The starting design is a 63-residue minibinder that sits against a helical face of its target, a SPOR domain-containing protein from Verrucomicrobiota. All structures here are modeled, and every statement about binding is a prediction drawn from those models rather than a measurement.

Target sequence: MLVAGLLWFGWKFYNYARTQVKKGDEPARVDYNAPAPGKLPGMPAHLEAELDEARRQGPQEILAFLARHRMEIQDPRLAEIQLDYVVLVGPGNRKEAKRMLDVVGARITPDSPVYQRYQALRKTYE

Starting binder sequence: SPDTSVDELYKIADKYENDKEGMKEALQKALGISKEEVDKYDKGLTSKNPKNLVYVIIYKLYF

Predicted complex (target, then binder):
């Protein structure tokens, strides 16, 4: 019984891994709004350099960046960036961490790619 | 003031982008908050883009 369950889970994982490897080579198209390679969708690749600069400058600059580009940044990338902000402010400002977690929680569902990370941060700052 | 729209705040950022003290006064009036409260939002900003003060306020109060 345990042996059969391990073989079934091993088969599921093997198929999942094969599918993920092959899917990454979709036909090229030029999309001005396409995400950067390896990033969650929701923000055009051309904004990544500006976000990286905002991260270097501090968490307040991340919020300014998000407001400046609000029409161009959507979930799941938006939620990911907001959770990155929570990580940065949380140790020094629990109230602000909770506020931003409320903002993220109002938009995401269990199907979100950041849901497990959201739940972990929610437990940290509850 | 709770009656001030996000769009009005974006207009303040554009109108006062070269007049930071005027921007702060406009924010005080629009939001009904003190200069000290506005200055708290300015803390931690690099000031390379003066409009970032308005953008932080928008995000903390409206998002």
């Amino acid at each position: 019984m345990l042996v059969a369950g391990l073989l079934w889970f091993g088969w599921k994982f093997y198929n999942y891994a094969r599918t993920q490897v092959k899917k990454g080579d979709e036909p090229a198209r030029v999309d001005y709004n396409a995400p950067a390679p390896g990033k969650l969708p929701g923000m055009p690749a051309h904004l990544e350099a500006e976000l990286d600069e905002a991260r270097r400058q501090g968490p307040q600059e991340i919020l300014a960046f998000l407001a400046r580009h609000r029409m161009e940044i959507q979930d799941p990338r938006l939620a990911e960036i907001q959770l990155d902000y929570v990580v940065l402010v949380g140790p020094g400002n629990r109230k602000e961490a909770k506020r931003m977690l409320d903002v993220v929680g109002a938009r995401i569902t269990p199907d979100s790619p950041v849901y497990q990370r959201y739940q972990a941060l929610r437990k940290t700052y509850e | 003031s709770p009656d001030t729209s996000v769009d009005e705040l974006y207009k303040i950022a554009d109108k006062y982008e070269n007049d930071k003290e005027g921007m702060k006064e406009a924010l005080q009036k629009a939001l009904g908050i003190s200069k000290e409260e506005v200055d708290k939002y300015d803390k931690g900003l690099t000031s390379k883009n003066p409009k970032n003060l308005v953008y932080v306020i928008i995000y903390k109060l409206y998002f």

The binder's helix 4 lays N52, Y55, V56, Y59 and K60 along the target helix that bears Q60 through R68, with Y59 also reaching target Q82 and M100. On one side, binder loop residues L45 and T46 meet target Q57, Q60 and E61. On the other, D7 of binder helix 1 forms a salt bridge with target R70, which binder Y10 also contacts. Every swap is made in the binder and judged against the running best, initially the starting design.

Round 1 combines K48->L and Y55->F. K48, in the loop, only grazes target E53 and Q57, while Y55 rests on target A64, A67 and R68. The pair is predicted to diminish binding sharply. L48 finds no lasting partner and F55 keeps the tyrosine's packing, so the contacts do not explain the loss or show which swap causes it.

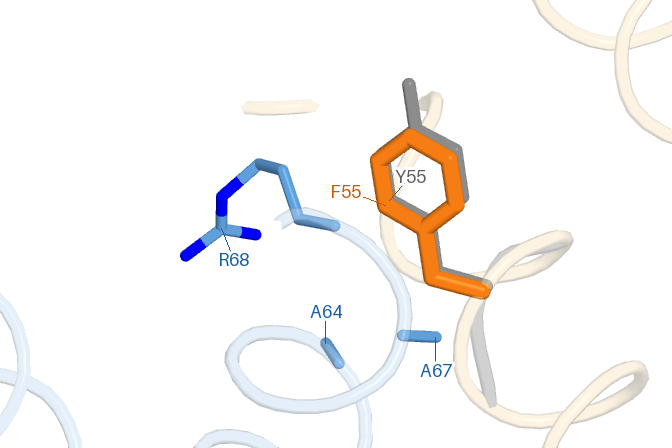
Y55->F near target A64, A67 and R68, with the old binder overlaid on the new pose, the old side chain gray, the new one orange and target residues blue. Each close-up shows one of several predicted models, with close polar atoms joined by dashes; the description keeps to bonds found in a majority of the models.

Round 2 makes Y55->W and V56->N, at helix 4 neighbors that between them cover target Q60, A64, A67 and R68. By the model, this variant is far less likely to bind. It has no reliable placement on the target. A bulkier ring, or a polar amide in place of a hydrophobic valine, could each disturb the fit.

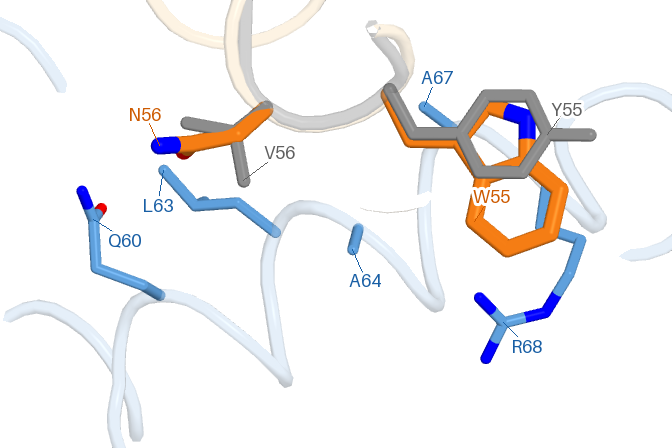
Y55->W and V56->N overlaid on the earlier pose, near target Q60, A64, A67 and R68.

Round 3 pairs L45->N with I58->M. L45 lies against target Q60 and E61, and I58, on helix 4, just brushes target A67. The result is computed to be strongly unfavorable. M58 stays marginal, while N45 trades the leucine's packing for a hydrogen bond to target Q57. Binder T46 loses its backbone bond to target E61, suggesting a less securely seated loop.

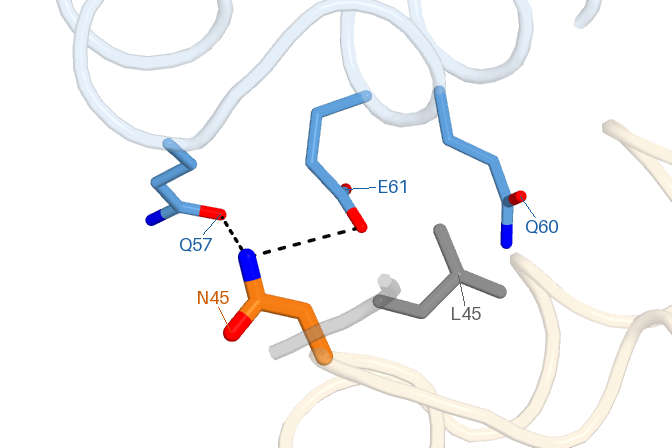
L45->N beside target Q57, Q60 and E61.

Round 4 tries D14->E and T46->S. D14, on helix 1, has no regular target partner, whereas T46 leans on target Q57 and hydrogen-bonds to target E61 through both backbone and side chain. Predicted binding diminishes. E14 remains uninvolved and S46 retains only the backbone bond. Threonine's methyl may supply packing and orient the hydroxyl, though that swap is not tested alone.

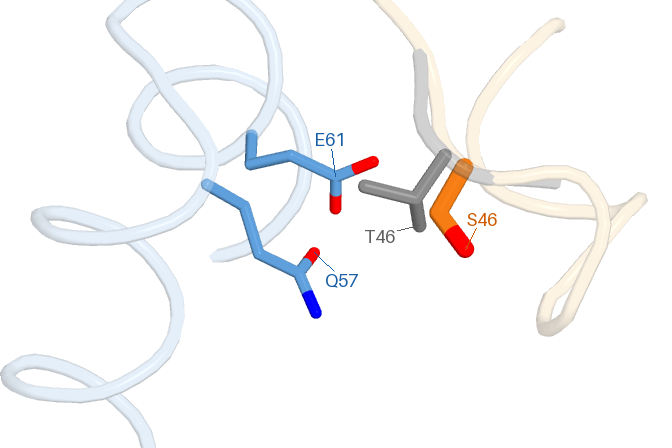
T46->S with target Q57 and E61.

Round 5 makes Y55->F by itself, removing the hydroxyl from the ring that covers target A64, A67 and R68. This is computed to be unfavorable. The ring keeps the same neighbors, so the polar tip seems to matter in a way the contacts do not reveal. The steeper drop in round 1 suggests that K48->L adds a cost there.

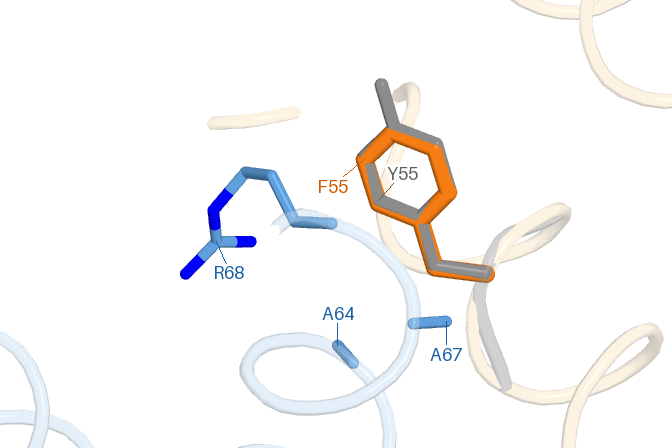
Y55->F against target A64, A67 and R68.

Round 6 turns to helix 1 with Y10->W. The tyrosine lies against target R70 and hydrogen-bonds to it and to the backbone of target A67. The model makes this variant much less likely to bind. W10 touches both target residues but bonds to neither, so a larger ring is probably a poor substitute for a well-placed hydroxyl.

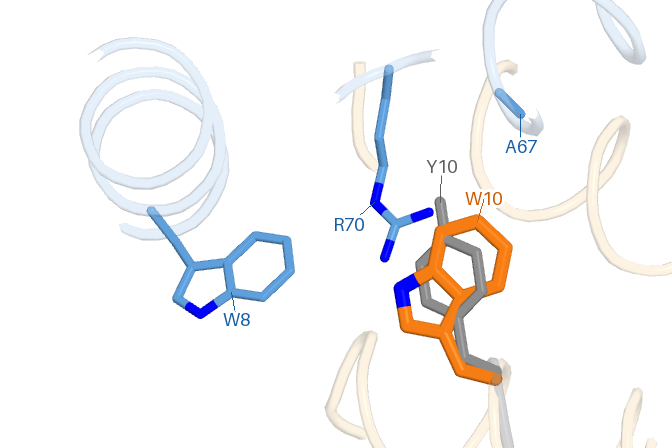
Y10->W near target W8, A67 and R70, with the old binder overlaid on the new pose.

Round 7 brings Y55->R, replacing the ring over target A64, A67 and R68 with a charged chain. Predicted binding is essentially unchanged, and the starting design remains the running best. R55 preserves the packing, although its charge lies near the like charge of target R68, and binder Y10 loses its hold on target A67 and R70. A long side chain with a polar end may be able to stand in for tyrosine here.

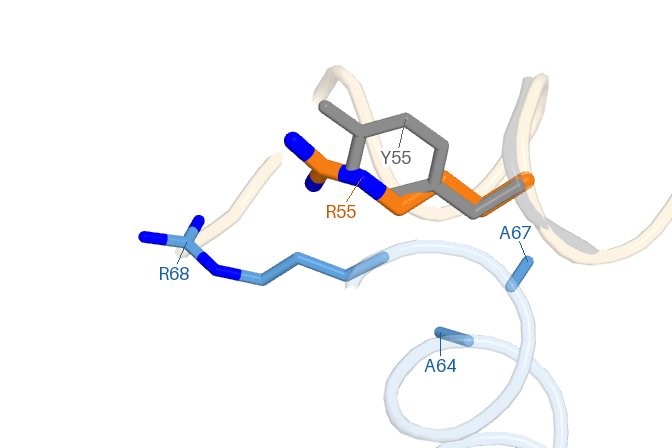
Y55->R beside target A64, A67 and R68.

Round 8 makes F63->Y at the binder's C terminus, where the phenylalanine only skims target R70, R99 and V103. The swap is predicted to boost binding, and the variant becomes the running best. Y63 settles onto target V103, while binder K60 exchanges its hydrogen bond to target Q60 for a salt bridge with target E96. The hydroxyl may suit this partly polar edge and help the ring find a seat.

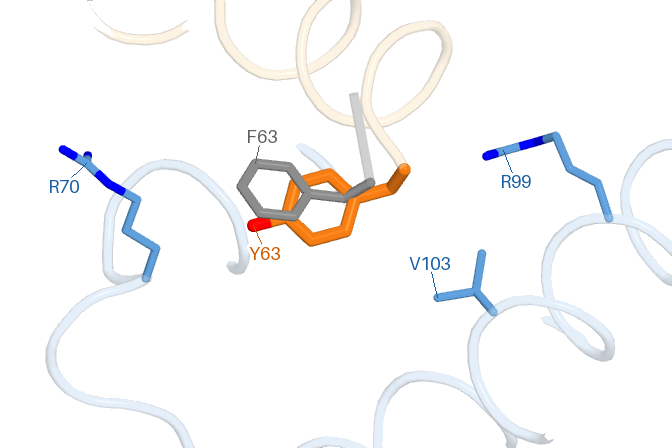
F63->Y among target R70, R99 and V103.

Round 9, with Y63 carried forward, tests Y55->M at the patch formed by target A64, A67 and R68. It is computed to be highly unfavorable. M55 reaches the same residues, but binder V56 comes off target A64, and binder K60 reverts from the salt bridge to its bond with target Q60. A flexible chain without a polar tip may hold helix 4 less well.

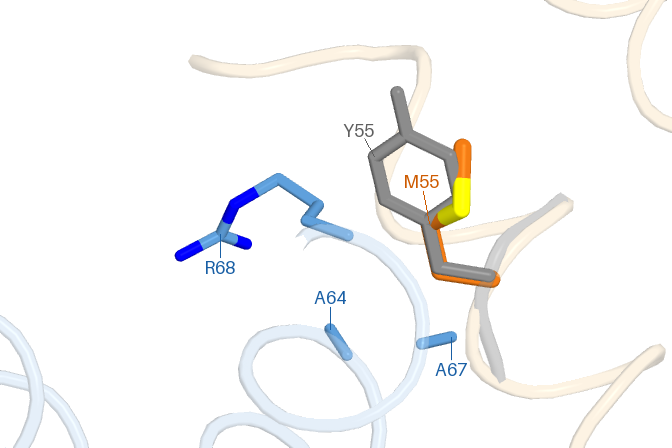
Y55->M next to target A64, A67 and R68.

Round 10 joins V6->I with K60->F. V6, on helix 1, makes no persistent target contact, while K60 lies against target L63 and E96 and pairs with the latter's charge. This design is more likely to bind, by the model, and both swaps enter the running best. I6 merely grazes target R70, but F60 spreads across target Q60, L63 and E96. Binder T46 gains a bond to the backbone of target Q57, though binder K43, L45 and V56 give up some contact. Broad ring packing plausibly outweighs the lost salt bridge, but the swaps' shares are not separated.

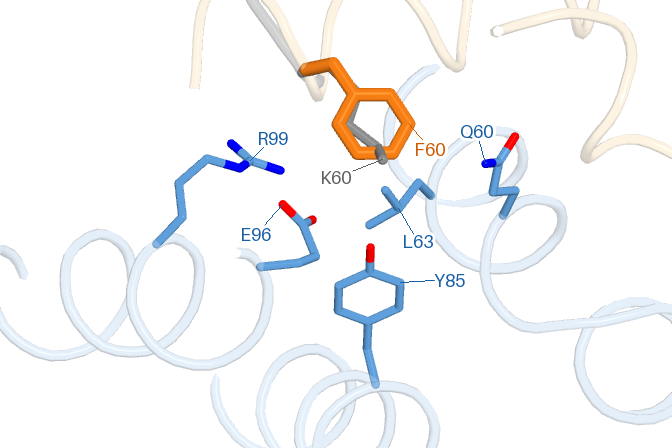
K60->F among target Q60, L63, Y85, E96 and R99.

Round 11 makes Y59->W. The tyrosine nestles among target L63, L66, A67 and M100, hydrogen-bonds to target Q82, and bonds through its backbone to target R99. Predicted binding diminishes greatly. W59 bonds to the backbone of target L63 but loses target Q82 and A67. Binder D7 also parts from target R70, and binder Y63 from target V103, as though the larger ring shifts the whole binder.

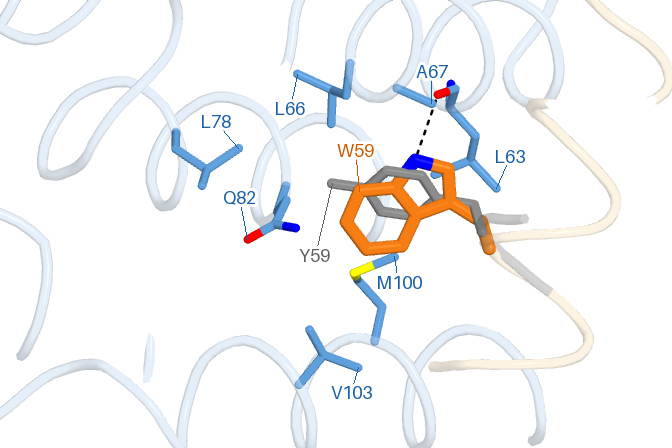
Y59->W surrounded by target L63, L66, A67, Q82 and M100.

Round 12 applies L45->F to the loop leucine, which now rests on target Q60. The swap is computed to be very unfavorable. F45 covers target Q60 and E61, and the nearby binder backbone gains bonds to target Q60. However, binder T46 and N52 lose hydrogen bonds to target Q57 and E61, respectively, and binder F60 leaves target Q60. The ring seems to fit only at its neighbors' expense.

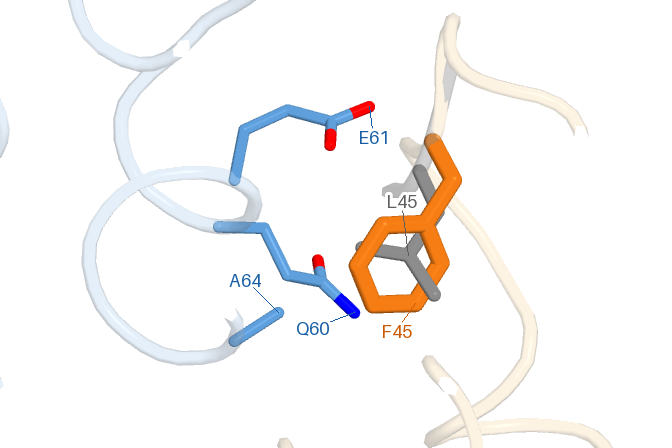
L45->F with target Q60, E61 and A64.

Round 13 tries Y59->A, removing the ring that contacts target L63, L66, A67, Q82 and M100. Binding becomes far less likely in the model. A59 touches only target L63. Binder I58 and Y63 pick up target A67 and L66, respectively, but apparently cannot replace the tyrosine's packing and hydrogen bonding.

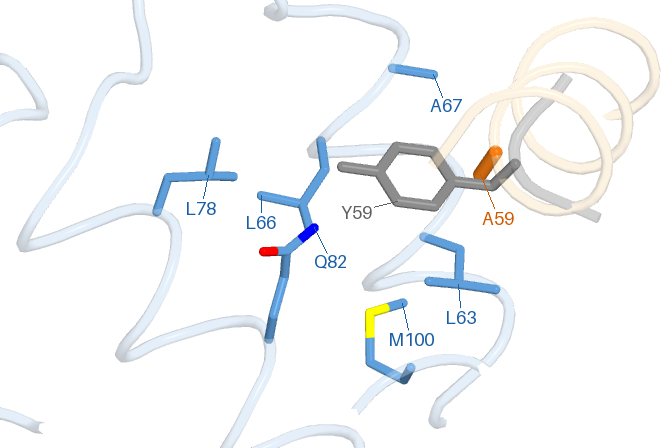
Y59->A among target L63, L66, A67, Q82 and M100.

Round 14 puts Y59->I in the same pocket, where tyrosine spans target L63 to M100 and bonds to target Q82. It is predicted to diminish binding severely. No dependable bound arrangement emerges. Isoleucine is hydrophobic, but probably too short and differently shaped to fill the site, and its side chain cannot hydrogen-bond.

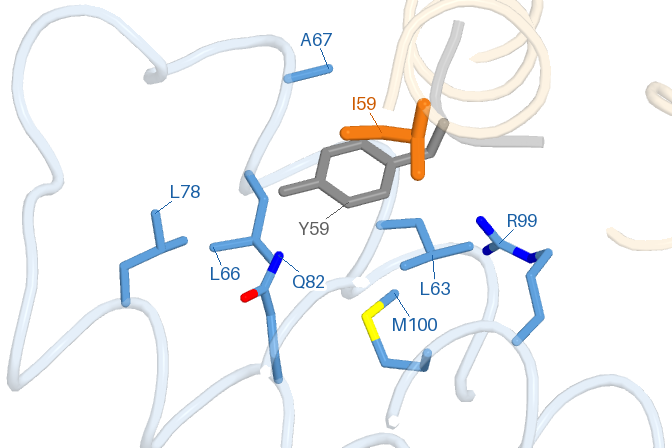
Y59->I near target L63, L66, Q82, R99 and M100.

Round 15 combines L45->M, at the contact with target Q60, and Y55->F, over target A64, A67 and R68. Together they are computed to be strongly unfavorable. Both new residues keep the old partners, leaving the loss unexplained by contacts. The missing hydroxyl likely contributes, as in round 5, while methionine's part is uncertain.

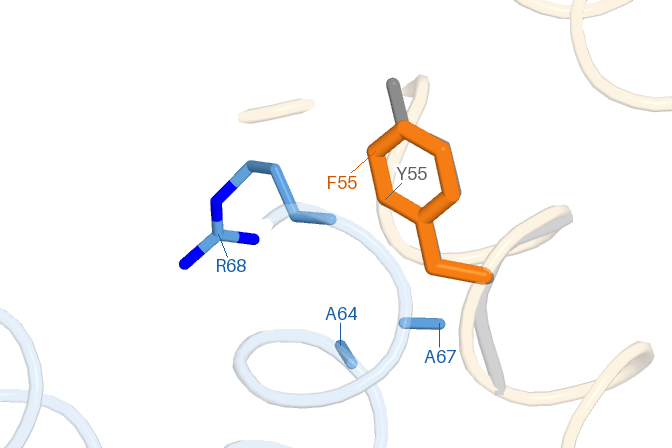
Y55->F alongside target A64, A67 and R68.

Round 16 makes F60->V, shrinking the side chain that lies across target Q60, L63 and E96. The variant is much less likely to bind, according to the model. V60 scarcely reaches target L63 and R99, and binder T46 loses its bond to the backbone of target Q57. Since lysine and phenylalanine both pack here, reach appears to matter beyond hydrophobicity alone.

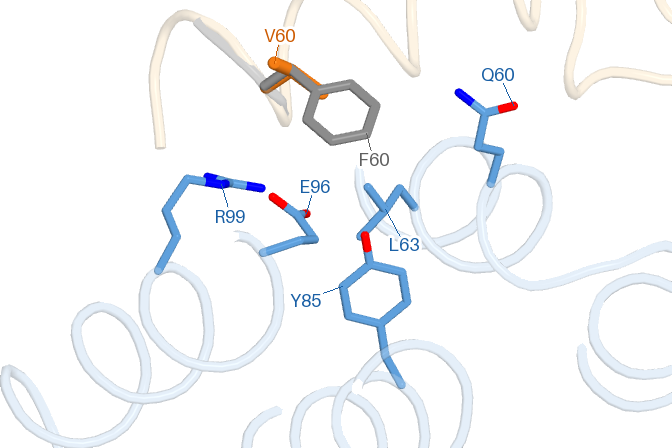
F60->V with target Q60, L63, E96 and R99.

Round 17 pairs N49->Y with Y59->F. Loop residue N49 lightly brushes target R68, while Y59 fills its pocket and bonds to target Q82. Predicted binding diminishes steeply, and the model cannot place the binder with confidence. Phenylalanine lacks the hydroxyl for that bond, a plausible cause, but the added ring in the loop could also interfere.

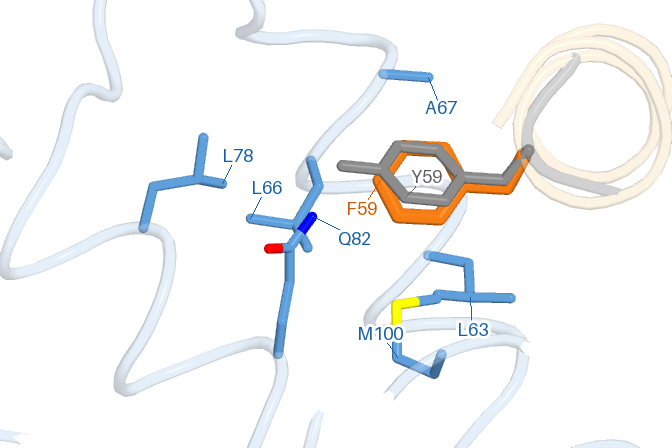
Y59->F overlaid on the earlier pose, near target L63, L66, Q82 and M100.

Round 18 tests Y55->I where the tyrosine covers target A64, A67 and R68. This is computed to be highly unfavorable, and no trustworthy complex results. Isoleucine branches close to the backbone and has neither the length nor the polar end shared by tyrosine and arginine, which may be why.

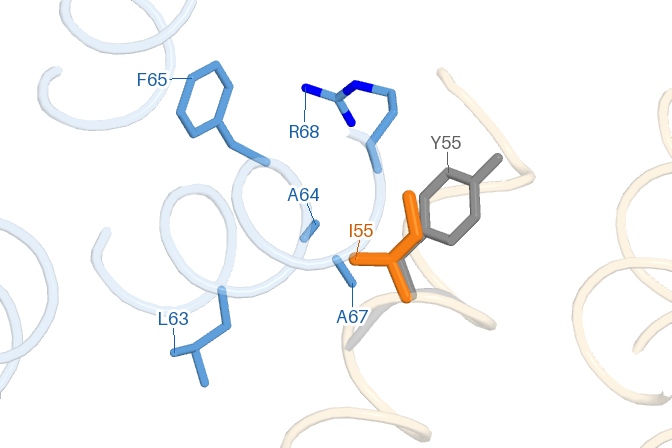
Y55->I overlaid on the earlier pose, near target A64, F65, A67 and R68.

Round 19 makes L45->Y at the loop's contact with target Q60. By the model, the variant is far less likely to bind. Y45 lies on target E61 instead, binder S47 loses its hydrogen bonds to that glutamate, and binder T46 loses its bond to the backbone of target Q57. As with phenylalanine, an aromatic ring appears to disrupt the polar contacts around it.

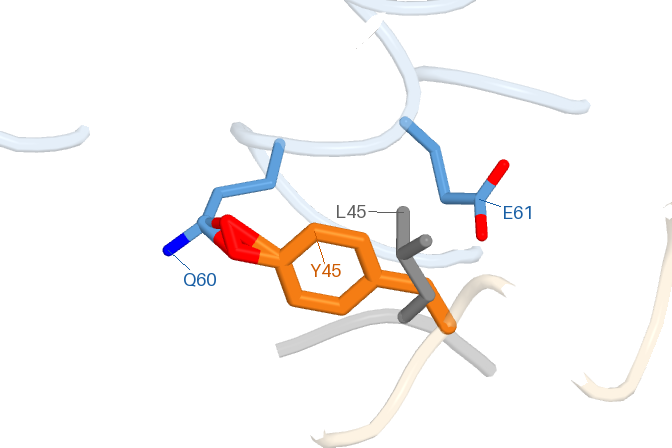
Y45 in place of the leucine (L45->Y), beside target Q60 and E61.

The best design overall comes from round 10. It carries V6->I, K60->F and F63->Y, has a confidently modeled interface, and is predicted to be more likely to bind than the starting design.

Final binder sequence: SPDTSIDELYKIADKYENDKEGMKEALQKALGISKEEVDKYDKGLTSKNPKNLVYVIIYFLYY

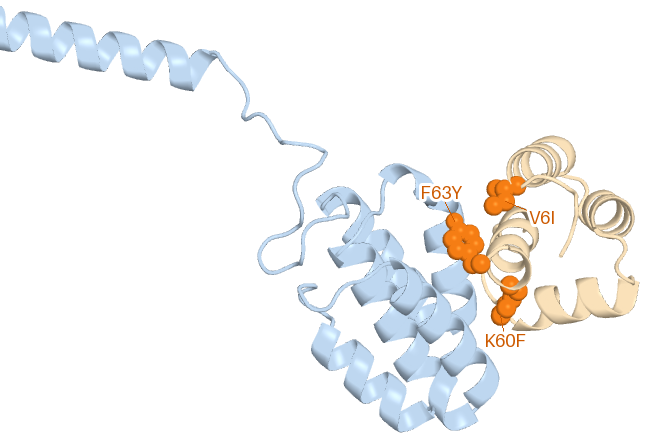
The final complex, with the target pale blue, the binder pale orange and the side chains that differ from the start as orange spheres.

Against this target, the predictions favor a binder helix that presents aromatic side chains to the surface around target L63, A64 and A67. Binder position 59 does best as tyrosine, whose ring fills a hydrophobic pocket while its hydroxyl reaches target Q82. Position 55 favors length with a polar tip, and only arginine matches tyrosine among the swaps tried. Phenylalanine at binder position 60, introduced together with I6, reaches across target Q60, L63 and E96, and tyrosine at 63 extends the interface to target V103.

At the flanks, the predictions favor preserving polar contacts: binder D7 and Y10 with target R70, and binder T46, S47 and N52 with target E61, with leucine kept at 45. They argue against aromatic rings at binder position 45, tryptophan at 10 or 59, short side chains at 59 or 60, and nonpolar replacements at 55, even when the packing looks intact.